Engineer: A glutamate juts from an alanine-rich helix on our target, a recombination and DNA repair protein from Planctomycetota.

The target sequence is: MTSESPKSPEWTEREPESDPMRTAFVAAIEALRPGEVVSYGDVAARAGYPRRHRAVGQLLGASSDALPWWRVVYNDGRLPPVNPSLQEQRLLEEGVIMKRLRVLKSPLGRFAPALQSELVDPAQDL

The starting minibinder is: EEEFLRRFRRYLRSPEAREYFEAVRALVRGKRREGESERAIAEFLRSVFANRFRRVVEGDPEAARRYLPEAVELLARRFDELFAR

Backbone model:
Amino acid sequence: MTSESPKSPEWTEREPESDPMRTAFVAAIEALRPGEVVSYGDVAARAGYPRRHRAVGQLLGASSDALPWWRVVYNDGRLPPVNPSLQEQRLLEEGVIMKRLRVLKSPLGRFAPALQSELVDPAQDL
Amino acid sequence: EEEFLRRFRRYLRSPEAREYFEAVRALVRGKRREGESERAIAEFLRSVFANRFRRVVEGDPEAARRYLPEAVELLARRFDELFAR
Repeated sequence: MTSESPKSPEWTEREPESDPMRTAFVAAIEALRPGEVVSYGDVAARAGYPRRHRAVGQLLGASSDALPWWRVVYNDGRLPPVNPSLQEQRLLEEGVIMKRLRVLKSPLGRFAPALQSELVDPAQDL
Repeated sequence: EEEFLRRFRRYLRSPEAREYFEAVRALVRGKRREGESERAIAEFLRSVFANRFRRVVEGDPEAARRYLPEAVELLARRFDELFAR
């Protein structure tokens, strides 16, 4: 008998099942900024589950949930085979340097240039 | 008006919201270990909470536009309540 045309917001109508690992992966992926490229293992480690990188892949393969999925790649920069042309296009728009479906350099993340003096605080002061 | 915010405040006390806030705290701890300043972490939190609220109300763009600033403040306040000290 229920026919609510638009979906109610997740937070108002039902209590979803507890899944702290999924919640942590979602939060870590949501936090990625434009031009920040990381691996599946990086997501898992940031989320507090450093040996569960395959579970990150399963999460992204099952549903995007409006996540910035294109910012997650293999640890050597290769794009997963699901939507690599679209992923490359989105990464190029964010200033990522690509060659034949592989990330070479990115402004932020695993493929960023030298870390210490360039990343940590300059943007925070301003 | 106030009905939306009353329901949102109740959500913020739910087990689901606690799981989310614990995940965000883990991210903040990682940023501190990497030497990010408290100012950068505050900006990160505001951005993450805004993105979270937009995603949660994706099916209701009026709510997103109308309540975004208040929702971000409520998320931040609840986060501080849970993890201050």

How do they meet?

Analyst: All structures and binding outcomes here are computational estimates, with no measurement behind them. That glutamate, target Glu30, forms salt bridges with Arg52 and Arg55 on binder helix 3. Binder helix 2 lies along the same target helix, and binder helix 1 touches target Trp11. I'll mark target residues as such; all others, and all swaps, are the binder's. The baseline is the best design so far.

Engineer: What do Val48Trp and Arg52Asp do in helix 3?

Analyst: This variant is predicted to bind far worse, and cannot be placed reliably. In the baseline, Val48 rests on target Ala31 and Arg52 pairs with target Glu30. Tryptophan may crowd the first contact while aspartate repels the glutamate.

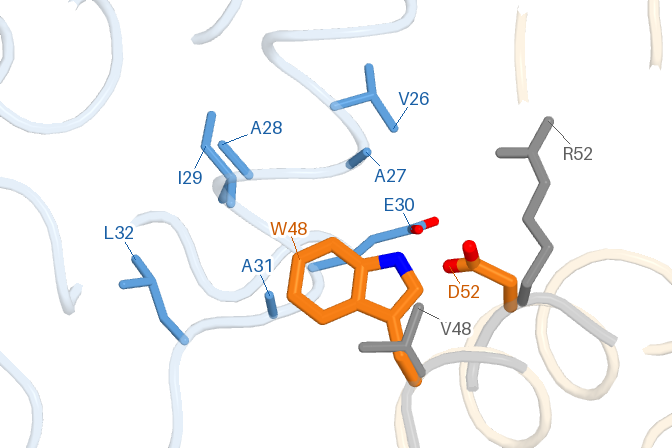
Val48Trp and Arg52Asp are overlaid on the baseline pose near target Glu30 and Ala31, with old side chains gray, new ones orange and target residues blue. These views use one predicted model apiece and draw its polar contacts as dashes; a bond that most other predictions lack is treated as absent in the text.

Engineer: And Phe8Leu with Tyr11Arg, in helix 1?

Analyst: Predicted binding is greatly improved, making this the baseline. Both rings lay against target Trp11; now Leu8 has no lasting contact and Arg11 only grazes it. The binder shifts, bringing Lys31 near the likewise positive target Arg33. These contacts don't explain the gain.

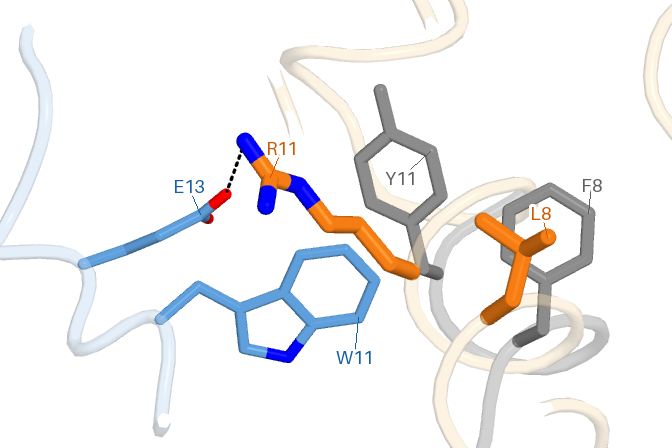
Phe8Leu and Tyr11Arg appear with target Trp11 and Glu13.

Engineer: How about Arg52Phe and Arg55Tyr?

Analyst: The calculation strongly disfavors them and finds no dependable pose. Both arginines pair with target Glu30, and Arg55 also touches target Ala66 and Leu67. Neutral rings cannot form those salt bridges, a likely reason for the drop.

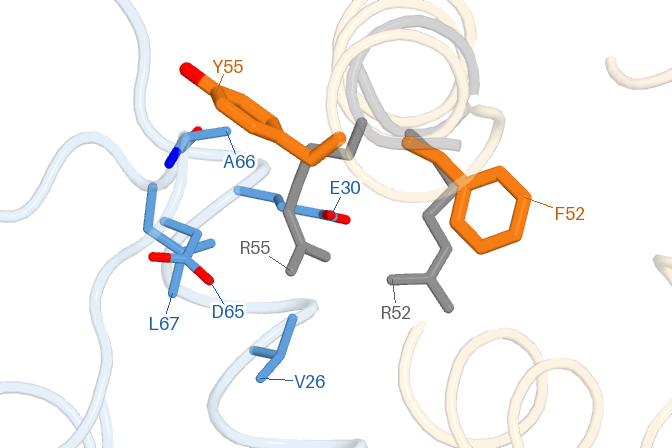
Arg52Phe and Arg55Tyr are overlaid on the baseline pose near target Glu30, Ala66 and Leu67.

Engineer: What happens with Ala23Arg in helix 2?

Analyst: Predicted binding is sharply reduced, and the binder's position becomes uncertain. The methyl group of Ala23 fits against target Thr23 and Ala24, where the helices probably run too close to admit arginine.

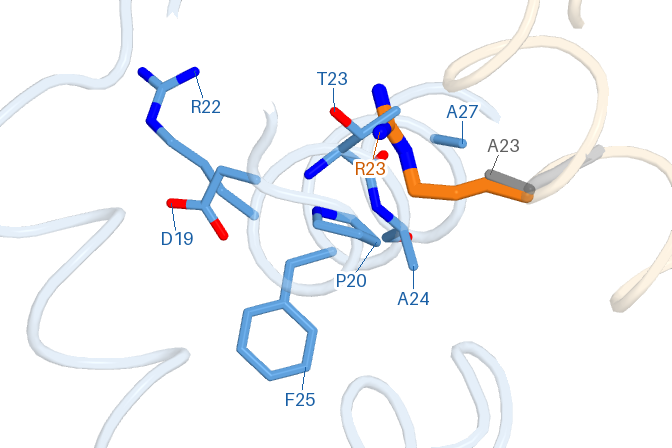
Ala23Arg is overlaid on the baseline pose beside target Thr23 and Ala24.

Engineer: And Glu19Asp, a turn earlier?

Analyst: It is predicted to bind worse. Glu19 hydrogen-bonds to target Ser18, Thr23 and the backbone of target Asp19, and lies against target Pro20. In the shifted pose, aspartate merely touches target Thr23. It keeps the charge but, one carbon shorter, apparently lacks the reach.

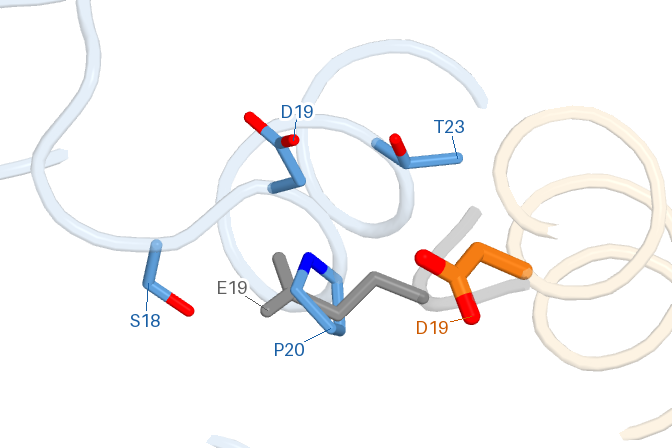
Glu19Asp is shown with target Ser18, Asp19, Pro20 and Thr23.

Engineer: What about Glu19Tyr with Arg52Lys?

Analyst: The modelled interface deteriorates badly, leaving no trustworthy pose. Tyrosine removes the carboxylate behind those hydrogen bonds, and lysine, though positive, may meet target Glu30 differently from arginine. Either swap could be responsible.

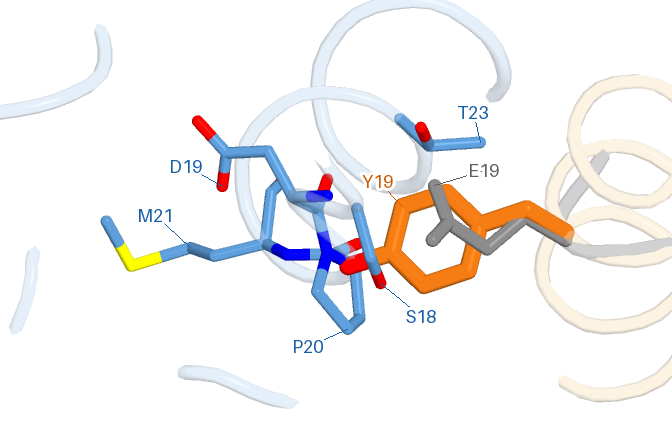
Glu19Tyr is overlaid on the baseline pose near target Ser18, Pro20 and Thr23.

Engineer: How does Arg11Ala fare in helix 1?

Analyst: Predicted binding is reduced. The pose moves, and arginine's glancing contact with target Trp11 gives way to a backbone hydrogen bond with that residue. The exchange offers no clear reason for the decline.

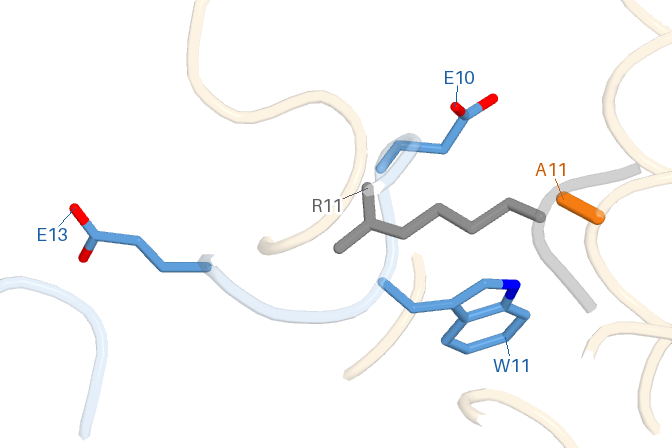
Arg11Ala appears with target Glu10, Trp11 and Glu13.

Engineer: And Arg11Ile, with Tyr67Val in helix 4?

Analyst: That pair is heavily disfavored by the calculation. Ile11 settles against target Trp11 in an altered pose, while position 67 has no stable target contact before or after. Losing tyrosine might disturb the binder's own packing, but its effect isn't isolated.

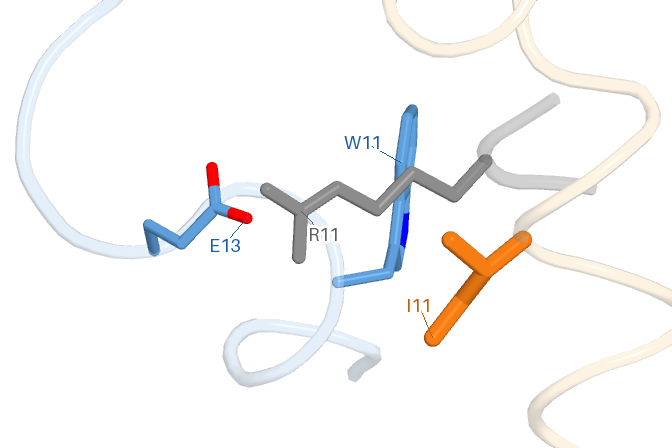
Arg11Ile is shown with target Trp11 and Glu13.

Engineer: What of Glu16Leu in helix 2 with Arg66Tyr in helix 4?

Analyst: The variant is predicted to bind much worse, and its placement is unresolved. In the baseline, Glu16 leans on target Pro16 and Arg66 has no regular target partner. Leucine may suit that largely polar target loop poorly, though the tyrosine could also matter.

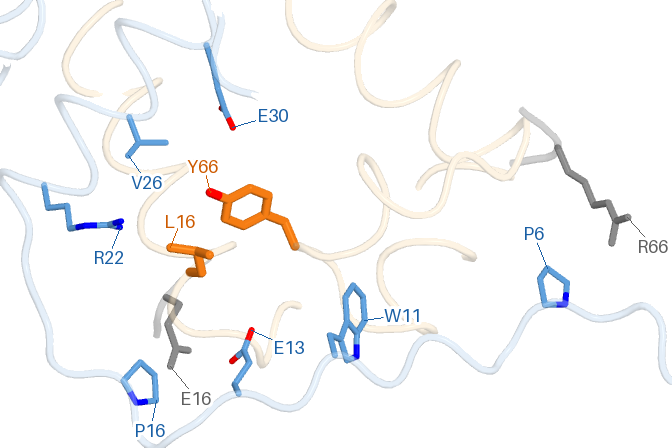
Glu16Leu and Arg66Tyr are overlaid on the baseline pose with target Trp11, Pro16 and Arg22.

Engineer: And Glu2Arg in helix 1, with Gly59Arg in a loop?

Analyst: The modelled interface deteriorates. Neither position holds a target contact in either design. The binder shifts and Lys31 leaves target Arg33, which should ease repulsion, so the contacts leave this result unexplained.

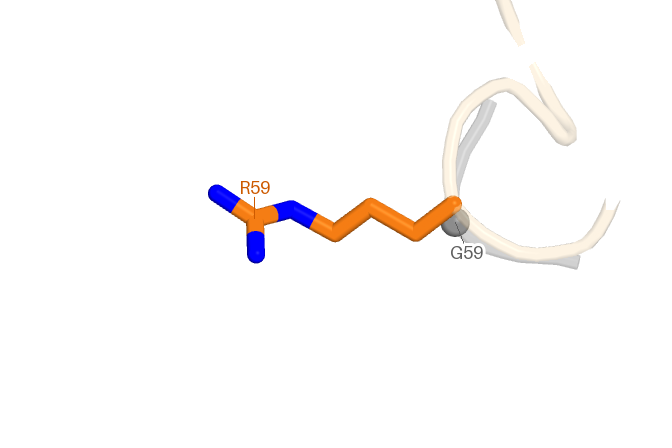
Gly59Arg is shown with no target residue close enough to draw.

Engineer: What comes of Arg7Ile in helix 1 and the loop swap Asp60Val?

Analyst: Predicted binding falls steeply, with no reliable arrangement of the chains. In the baseline, Arg7 forms a salt bridge with target Glu10, while Asp60 just brushes target Pro6. Losing the bridge is a plausible cause, as is disturbing the binder's loop.

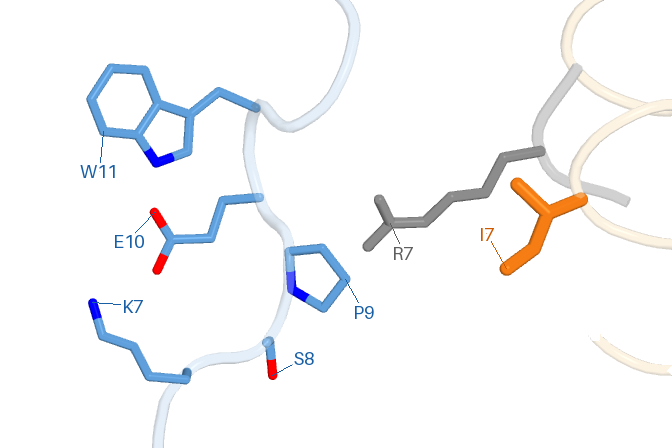
Arg7Ile appears with target Pro9, Glu10 and Trp11.

Engineer: How about Glu16Arg, with Ala63Pro in helix 4?

Analyst: This variant is favored by the calculation and becomes the baseline. Where glutamate leaned on target Pro16, Arg16 hydrogen-bonds to its backbone and lies along target Glu17 and Ser18. Position 63 still has no steady partner. As the pose adjusts, Val56 meets target Pro9 and Glu19 loses target Thr23. A positive side chain plausibly suits this acidic loop, but proline may contribute too.

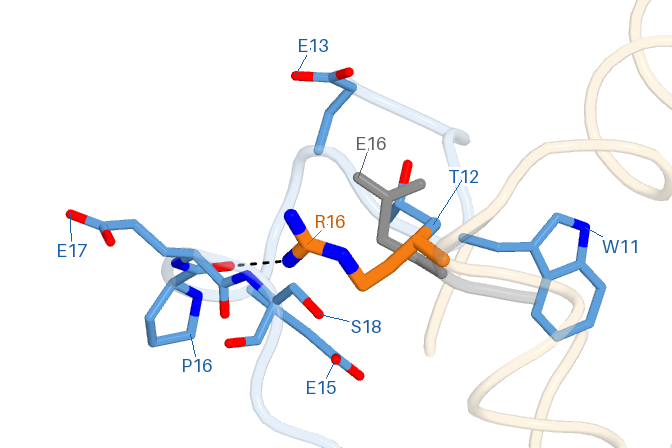
Glu16Arg is shown with target Pro16, Glu17 and Ser18.

Engineer: And Arg16Lys with its neighbor Ala17Ile?

Analyst: Predicted binding is reduced. Lys16 loses the backbone bond and only skims target Glu17, while position 17 stays without lasting contact. The shift restores Glu19 to target Thr23 and parts Val56 from target Pro9. Arginine's broader hydrogen-bonding group may fit better, although isoleucine clouds the comparison.

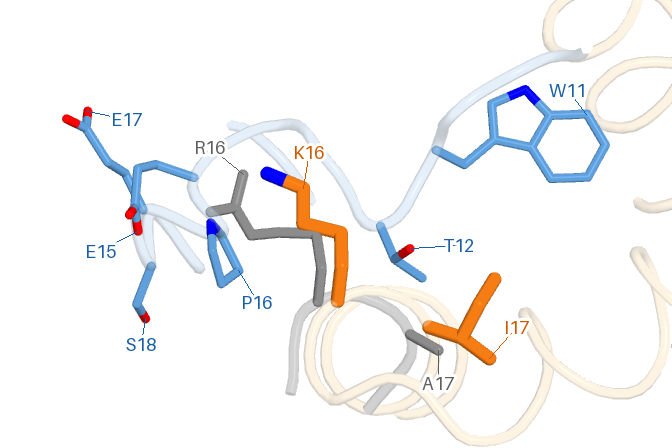
Arg16Lys and Ala17Ile appear with target Pro16, Glu17 and Ser18.

Engineer: What do Arg11Met and Arg55Tyr do together?

Analyst: The calculation disfavors them. Met11 keeps the contact with target Trp11 and adds target Pro9. Tyr55 rests on target Arg14, giving up arginine's salt bridges to target Glu30 and Asp65. In the changed pose, Arg16 bonds to the backbone of target Glu15, Ala17 touches target Trp11, and Glu19 bonds to target Thr23. The lost charge pairs may outweigh these additions.

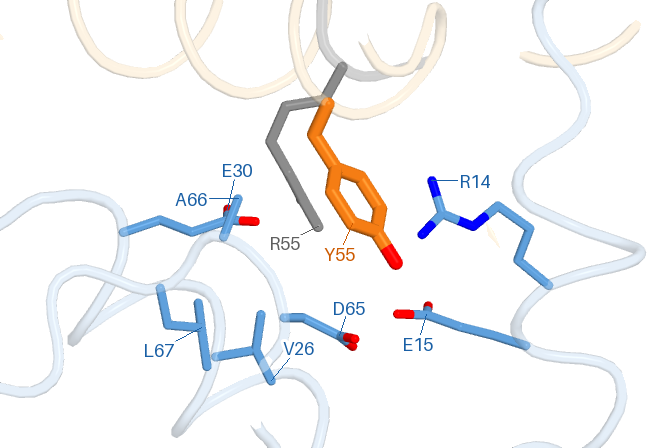
Arg55Tyr is shown with target Arg14, Glu30 and Asp65.

Engineer: And Leu27Val in helix 2?

Analyst: It is predicted to bind far worse, with no settled pose. Leu27 reaches target Ala27, Ala28 and Arg46. Valine is also hydrophobic, but probably too short to span that patch, and its branching near the backbone suits helices less.

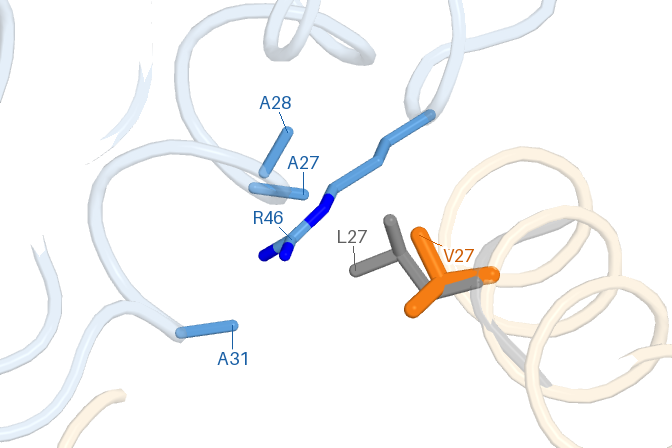
Leu27Val is overlaid on the baseline pose near target Ala27, Ala28 and Arg46.

Engineer: What about Ser47Phe in helix 3?

Analyst: The modelled interface improves, and the swap joins the baseline. Serine had no consistent target contact, whereas Phe47 covers target Ala31, Leu32 and Arg33. The ring likely helps by burying surface at the target helix's end. Glu19 also regains its hydrogen bond to target Thr23, while Val56 leaves target Pro9.

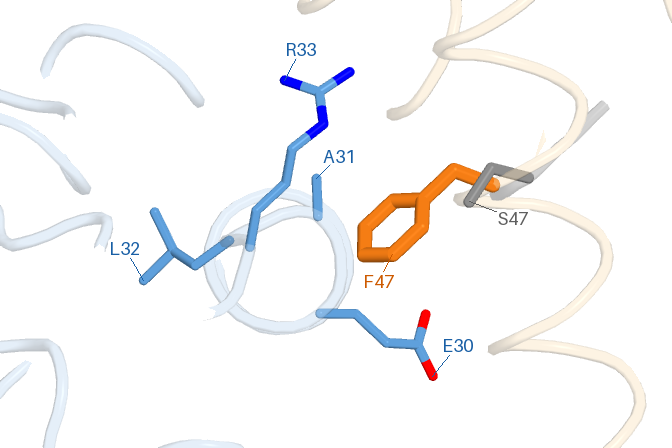
Ser47Phe appears with target Ala31, Leu32 and Arg33.

Engineer: How does Tyr20Glu fare in helix 2?

Analyst: Predicted binding is greatly reduced. Tyr20 only grazes target Thr23 and Glu30. Glutamate sits against target Thr23, but Arg16 loses its packing with target Glu17 and Ser18, as does Arg55 with target Glu30. Perhaps the ring supports those arginines, or the new charge draws them away.

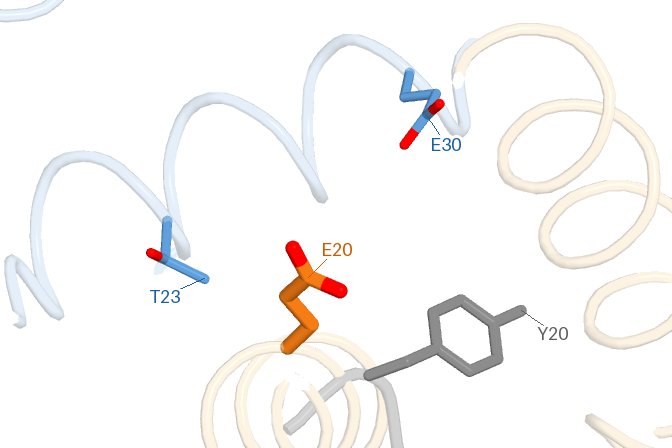
Tyr20Glu is shown with target Thr23 and Glu30.

Engineer: And Tyr20Asn with Arg55Phe?

Analyst: They are strongly disfavored by the calculation, which yields no credible pose. The ring at position 20 goes again, along with the arginine that pairs with target Glu30 and touches target Ala66 and Leu67. Both losses may count.

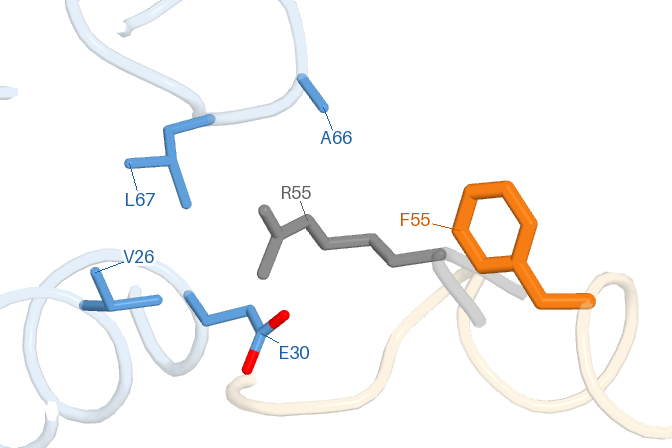
Arg55Phe is overlaid on the baseline pose near target Glu30, Ala66 and Leu67.

Engineer: Which design ranks best overall?

Analyst: The one carrying Phe8Leu, Tyr11Arg, Glu16Arg, Ser47Phe and Ala63Pro. It is predicted to bind far better than the start, with a confidently modelled interface.

Its sequence is: EEEFLRRLRRRLRSPRAREYFEAVRALVRGKRREGESERAIAEFLRFVFANRFRRVVEGDPEPARRYLPEAVELLARRFDELFAR

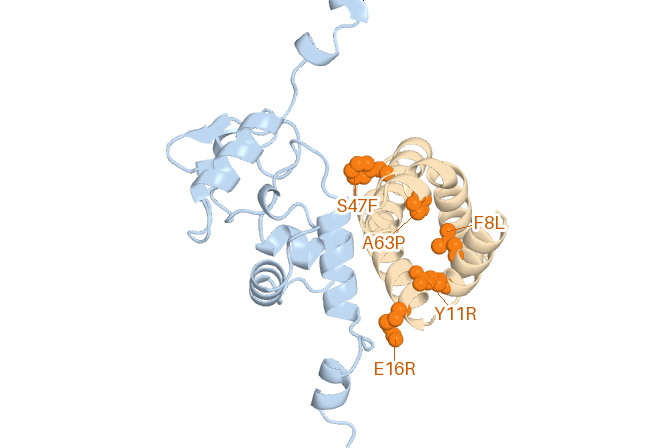
The whole final complex shows the target in pale blue and the binder in pale orange, with side chains that differ from the start as orange spheres.

Engineer: So what does this target want from a binder?

Analyst: The predictions favor close hydrophobic packing over the target's alanines: small Ala23, longer Leu27, and Phe44, Phe47 and Val48 around target Ala31. At the loop preceding the target helix, they favor long polar side chains, Glu19 for its hydrogen bonds and probably Arg16. Target Glu30 is met by Arg52 and Arg55, with Asn51 bonding to its backbone. Every variant replacing either of those arginines is disfavored, though each carries two swaps.

The calculations argue against bulk at position 23, shorter side chains at 19 or 27, and removing positive charge near target Glu30. They also favor keeping Arg11 and Tyr20, whose light contacts understate the predicted cost of replacing them.